Shaping a minibinder against an aldo/keto reductase

The target is an oxidoreductase of the aldo/keto reductase family from Fannyhessea vaginae. Its site combines short helices and loops with a stretch near the C-terminus, and an 80-residue helical minibinder lies across it.

Target sequence: MGDNTNKNKRIEHSTTLNSGHAMPLIGLGTYKAHNAIDLMLKALDLGYRALDTAWMYQNEAEVGQAIAHTDVKRGDLFVATKIWPNYYGEELAKRSIDRSLKDLRVDYLDMMYLHWWGKNALETWHVLEDYHDQGIIKNISVSNFNEVMLNDLMQHAHVMPSCDQIEIHPLWPEEALVRYLHKHNIQPVAYCPIARANPQVMQSDIVQSCAQKYHKTPVQVVLRWQLDRGIAVIPKTVHEARLPENLNVFDFKLTEDEIKGITSLGRADGKISHPMNDEVWLKECMNTPL

Starting binder: SRREELRARLRFWRSMLAWALDGPDDIVTPEQRRIARELDRQVSEALAGDASEAELEALIAALRREYVAIMRRLRRRDEQ

In silico complex, binder last:
């Protein structure tokens, strides 16, 4: 039994991806986290096992330092990064992947995402498939892909995407896309999962009522709402005190009515990030200086 | 339209520079922060008014240059 091995540092509270590999349901988002090596090491000591980064965050070397210094074995970590659209294409994608491996100080990745849709996304996907087939990237996935983009990709893919990392929170619940992803055995992963602690969410009657009922914080209620919808989360924090709070969400469940109530907070103008099909945004991503 | 495209690109590079400015103090110099604050003020004025296409293009180029300068310093630190 796992009880007597309580000092092991295995991945816990995970989901099984369509590859057969386990992924933690809660990871540490590192977006805008510079000089956060100590924070990442503390998170790993507390039981976090997934670190989510990207070329665009320009912090892969800091994440690599945390990986190299942690007592958690590499095999018990889930290390995920992303290729930015300026590196799409066969030769550029190989350069990006090799740089990420070097900066992260790993000889394999648990996950590589296409960060956004872009020109040469399919050619880049084939590069990811090659790395996957070689065992260098255990899971290959997309981010900010809608149904149309996913349908197009899957018509030509040898390896299906394991995840789609998208913006999901109570002001932007993405009900239709989440259903689509589950139908196709693609794991949704939420970024901005608590809407940057927006008061319209945190102070809402439904979130406050659930927080009181379950003796949890509003943030924990919102994270549980994600998990109860079958959505993994990568919350970001710069405060050590929030690390255990974000992790302590596995001892309660919301009712169907509570899930519906939180979902009803959704608004037409609730999206924080760019629309997935924003042509100007996607073009500028491709034109990011190397 | 060309004007609307340039305005969207200006907002993109404003956001990218703002992200880069959150970097550590040993990477983002006080001079770079001063330049970025002035550029941000100019962007706000351009988006609020009827800035010409040439003015929008010049601001985009300036924002991009400052972004690149910060990214080069981040990359160089990581190589050492």

All structures here are predicted, and the verdicts on binding are computed from them, not measured.

At the start, the binder's first helix sets Phe12 against the target's Trp281, Glu284 and Cys285, and Met16 and Trp19 against target Met56. Its third helix runs past target Pro289 and Gln58. Each mutant is built on, and compared with, the best design so far, which I call the template. Substitutions are always in the binder.

After arginine goes in place of Met71, the predicted affinity is higher. Methionine in this third-helix position packs on the target's Gln58, while arginine keeps that contact and also reaches Trp55. A long side chain with a flat, charged tip plausibly suits this mixed aromatic and polar surface. The mutant becomes the template.

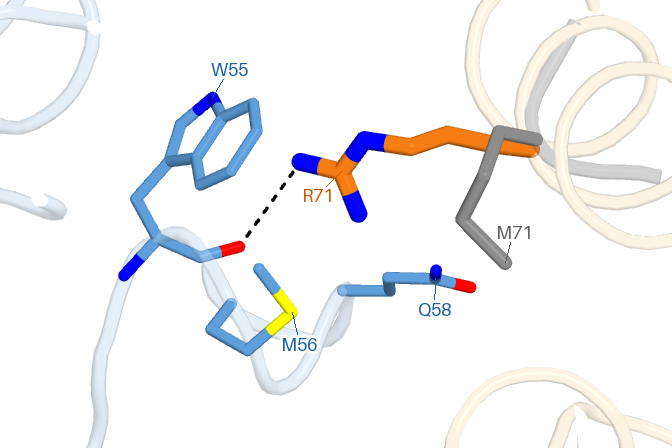
Arginine (orange) in place of Met71 (gray), with the target's Trp55, Met56 and Gln58 in blue. The close-ups each come from a single predicted structure, whose polar contacts are dashed; the description keeps to bonds found in a majority of the models.

The computed affinity of the mutant with serine in place of Ala18 and lysine in place of Arg77 comes out ahead. Ala18, on the first helix, has no lasting contact, whereas the serine hydroxyl hydrogen-bonds to target Lys32. Lys77 gives up arginine's salt bridge to target Glu62. Nearby, binder Phe12 gains target Trp84 and binder Glu5 gains Val280, while binder Trp19 and Asp22 lose Met56 and Lys32, respectively. The new hydrogen bond is the likelier benefit, though it is not tested alone. Both substitutions carry forward.

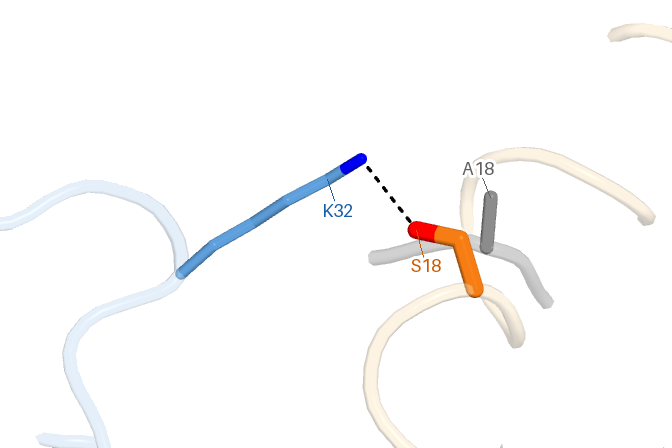
Serine in place of Ala18, beside target Lys32.

With glutamate in place of Asp26, valine in place of Ile27 and glycine in place of Arg71, predicted binding is far weaker than the template's. No reliable complex emerges. The two loop residues had no regular contact, but Arg71 in the template packs on target Trp55 and Gln58 and hydrogen-bonds to the backbone of Pro289 and Leu290. Glycine can replace none of this and tends to loosen a helix, making it the main suspect. The template stays.

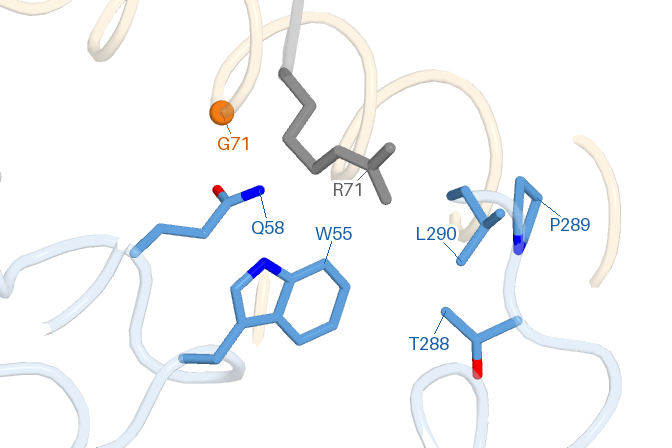
Glycine in place of Arg71, with target Trp55, Gln58, Pro289 and Leu290.

The binder bearing leucine in place of Phe12 and phenylalanine in place of Met16 badly underperforms the template in the prediction. It cannot be placed with confidence. Phe12 had nestled among target Trp84, Trp281, Glu284 and Cys285, and Met16 against Met56 and Trp84. Leucine may underfill the aromatic patch, or a rigid ring may not fit where methionine bends. Neither is kept.

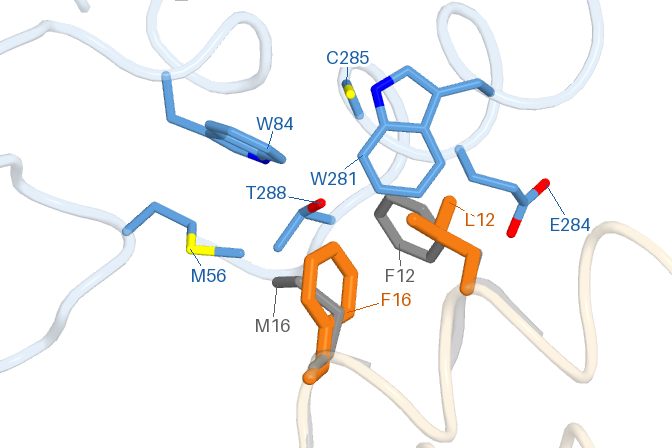
Leucine in place of Phe12 and phenylalanine in place of Met16, laid onto the template's pose by target Met56, Trp84 and Trp281.

The mutant with serine in place of Leu74, modelled with the target, is seemingly a weaker binder. Leucine packs on target Gln58 from the third helix, and serine falls short of it. A new hydrogen bond from binder Arg71 to the backbone of target Trp55 does not make up the difference. The cost may be lost packing or serine's poorer fit in a helix. Leucine stays.

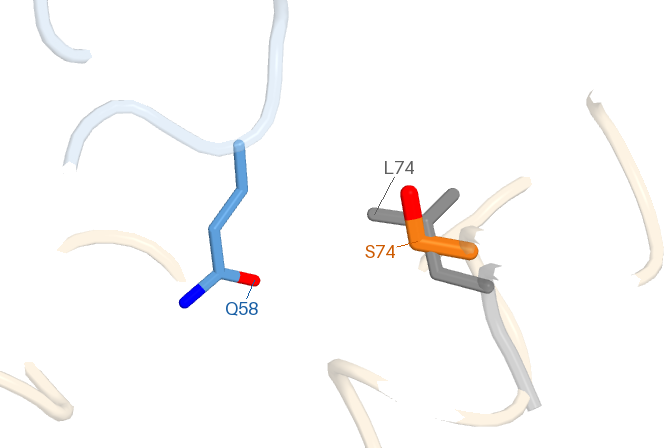
Serine in place of Leu74, near target Gln58.

In silico, leucine in place of Tyr67 with glutamate in place of Asp78 should lower affinity sharply. Leucine loses tyrosine's contact with target Thr288. Asp78 only grazed target Ala61, but the longer glutamate brings its negative charge near Asp103, where repulsion is plausible. Binder Glu5 and Leu74 also slip off Val280 and Gln58, respectively. Either substitution could be responsible, and both are dropped.

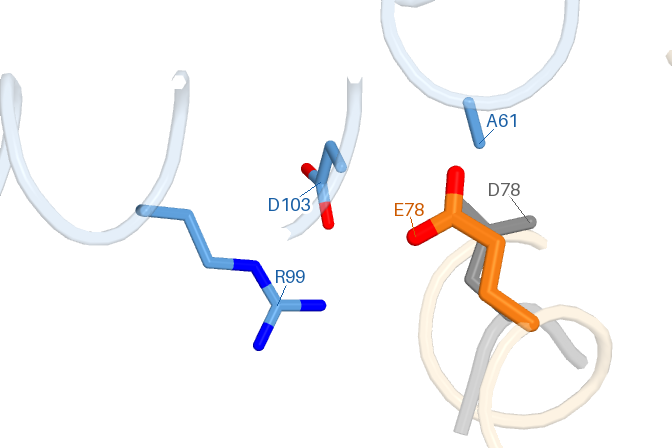
Glutamate in place of Asp78, with target Ala61, Arg99 and Asp103.

After lysine goes in place of Glu5, histidine in place of Arg9 and leucine in place of Phe12, the predicted affinity is much lower. The model finds no trustworthy placement. In the template, Glu5 rests on target Val280 and Arg9 forms a salt bridge with Glu284, which a shorter, mostly neutral histidine would struggle to maintain. Leu12 has now featured in two large losses, which points to a need for the ring without proving it. The template is unchanged.

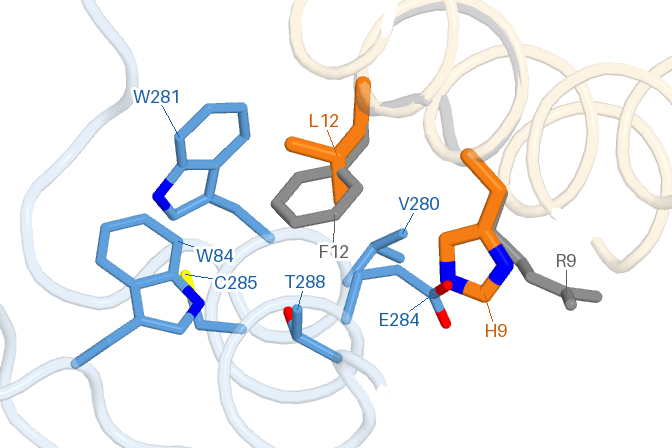
Leucine in place of Phe12 and histidine in place of Arg9, laid onto the template's pose by target Trp84, Trp281 and Glu284.

The computed affinity of the mutant with asparagine in place of Asp26, glutamine in place of Ile27 and tryptophan in place of Arg64 comes out far behind. Its position on the target is uncertain. Arg64 had packed on target Pro289 and hydrogen-bonded to the backbone of Asn287, and a bulky indole may not fit there. However, both mutants altering loop positions 26 and 27 fare badly, so the loop may matter to the binder's own fold. None of these is retained.

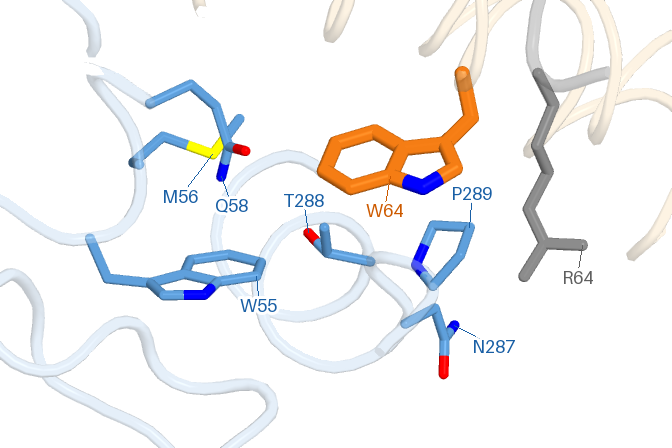
Tryptophan in place of Arg64, with target Asn287, Thr288 and Pro289.

With glutamine in place of Tyr67 and arginine in place of Lys77, predicted binding is stronger than the template's. Returning to arginine restores the salt bridge with target Glu62, a possible source of the gain. Gln67 does not hold tyrosine's contact with Thr288, and binder Leu74 comes away from Gln58, so neither contact seems essential. That shifts suspicion for the earlier Leu67 and Glu78 result toward the glutamate. This mutant is the new template.

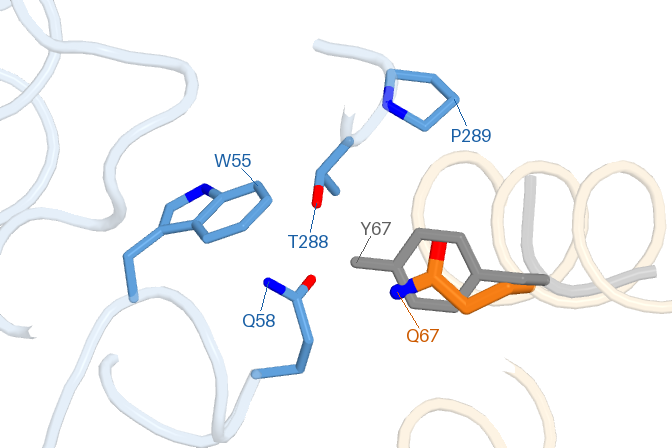
Glutamine in place of Tyr67, with target Trp55, Gln58, Thr288 and Pro289.

The binder bearing alanine in place of Pro24 and asparagine in place of Asp78 is predicted to underperform the template by a wide margin. Ala24 settles on target His34, which proline only brushed, and position 78 stays on Ala61. Contacts form elsewhere with target Met56, His34 and Asn35, but hydrogen bonds break between binder Ser18 and Lys32 and between binder Arg71 and the Leu290 backbone. Perhaps losing the rigid proline lets the loop rearrange and shifts the binder. The template stands.

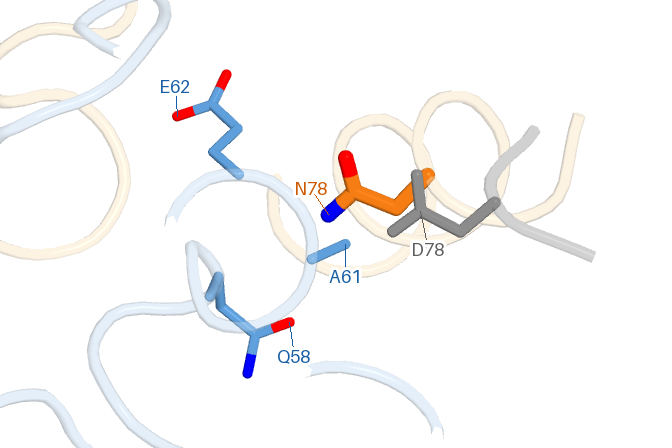
Asparagine in place of Asp78, with target Gln58, Ala61 and Glu62.

The modelled mutant with asparagine in place of Gly23, lysine in place of Arg77 and asparagine in place of Asp78 seems no different as a binder. Asn23 rests on target His34, which glycine hardly reached, Lys77 again loses the Glu62 salt bridge, and Asn78 remains on Ala61. Small effects may cancel. Since Asn78 is tolerated here, Ala24 looks the likelier cause of the previous loss. Nothing carries forward.

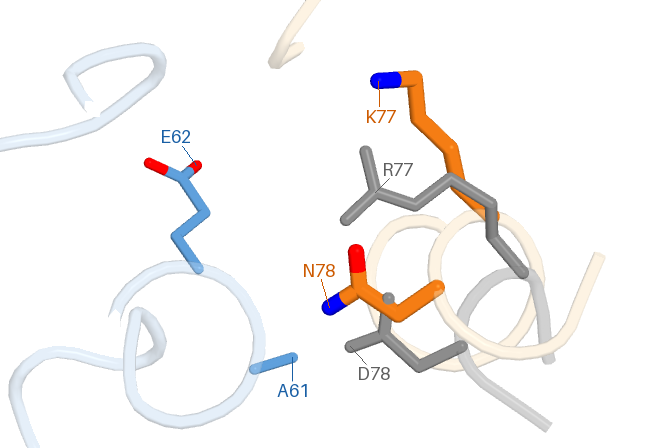
Asparagine in place of Asp78 and lysine in place of Arg77, with target Ala61 and Glu62.

In silico, lysine in place of both Arg71 and Arg75 should greatly lower affinity. No dependable complex forms, although the charges are conserved. Arg71 had linked the target's Trp55 and Gln58 to its C-terminal backbone, while Arg75 lay against the like-charged Arg99 and formed a salt bridge with Asp103. Lysine lacks the flat guanidinium group that can stack and donate hydrogen bonds in several directions, so charge alone appears insufficient. Both arginines stay.

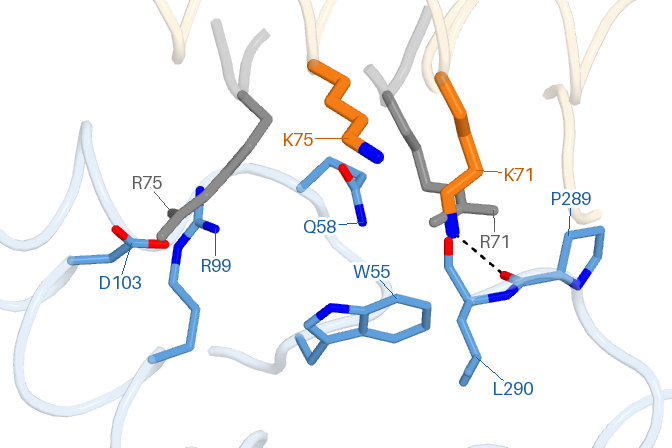
Lysine in place of Arg71 and Arg75, with target Trp55, Gln58, Arg99, Asp103, Pro289 and Leu290.

After isoleucine goes in place of Trp19, serine in place of Asp22 and asparagine in place of Asp78, the predicted affinity is higher. Tryptophan lay on target Lys32 and Gln58, whereas the compact isoleucine tucks among Tyr31, Lys32, Met56 and Tyr57. Ser22 packs on Lys32, where aspartate merely skimmed His34, and Asn78 eases away from Ala61. Binder Leu74 regains Gln58, and binder Arg64 loses its hydrogen bond to Asn287. A snugger hydrophobic fit at position 19 is an attractive explanation, but it is not isolated. All three enter the template.

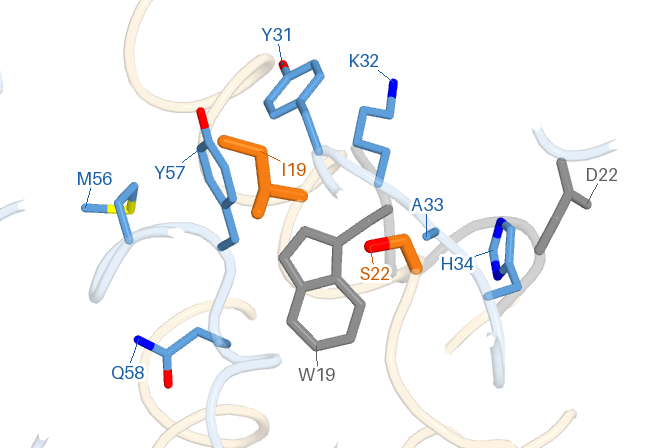
Isoleucine in place of Trp19 and serine in place of Asp22, with target Tyr31, Lys32, His34, Met56 and Tyr57.

The computed affinity of the mutant with methionine in place of Arg75 comes out about even. Arginine packs on target Arg99 despite their like charges, while methionine removes that pairing and shows a backbone hydrogen bond to the same residue. Position 75 thus seems not to need arginine, which suggests that position 71 drove the double lysine loss. The template keeps Arg75.

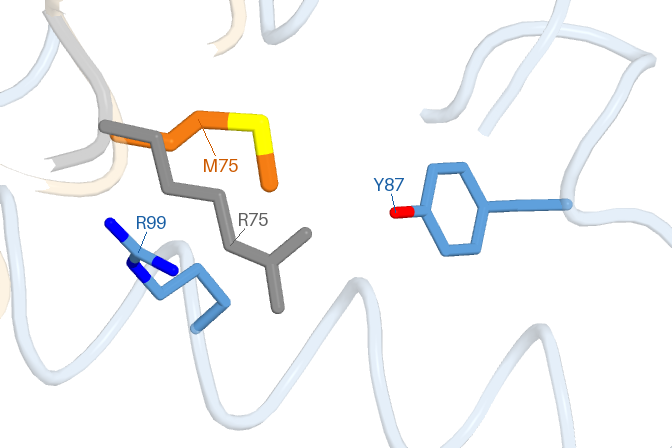
Methionine in place of Arg75, with target Tyr87 and Arg99.

The best design therefore carries Ser18, Ile19, Ser22, Gln67, Arg71 and Asn78, with Arg77 back as it began. Its modelled interface is confident, and it is predicted to bind far better than the starting binder.

Final binder: SRREELRARLRFWRSMLSIALSGPDDIVTPEQRRIARELDRQVSEALAGDASEAELEALIAALRREQVAIRRRLRRRNEQ

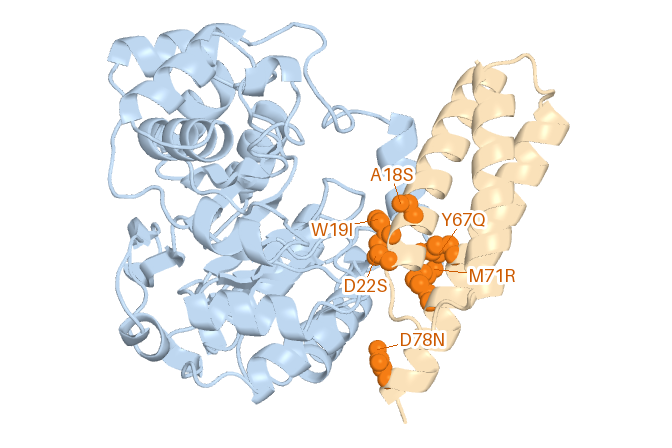
The final complex, with the target pale blue, the binder pale orange and side chains that differ from the start as orange spheres.

The predictions favor a first helix with an aromatic ring at position 12 against the target's Trp84 and Trp281, a flexible hydrophobe at 16 on Met56, and Arg9 and Trp13 engaging Glu284. Further along, they favor a compact hydrophobe at 19 between target Tyr31, Met56 and Tyr57, flanked by small polar residues at 18 and 22 facing Lys32. On the third helix, the best-supported choices are arginine at 71, spanning target Trp55, Gln58 and the Pro289 backbone, and leucine over serine at 74. Binder Arg64 and Val68 cover Pro289, while position 75 accepts methionine as readily as arginine.

With the caution that most were tested in combination, the predictions disfavor shrinking Phe12, putting glycine or lysine at 71, adding bulk at 16 or 64, extending an acid from 78 toward target Asp103, and disturbing the binder's loop at Pro24, Asp26 and Ile27.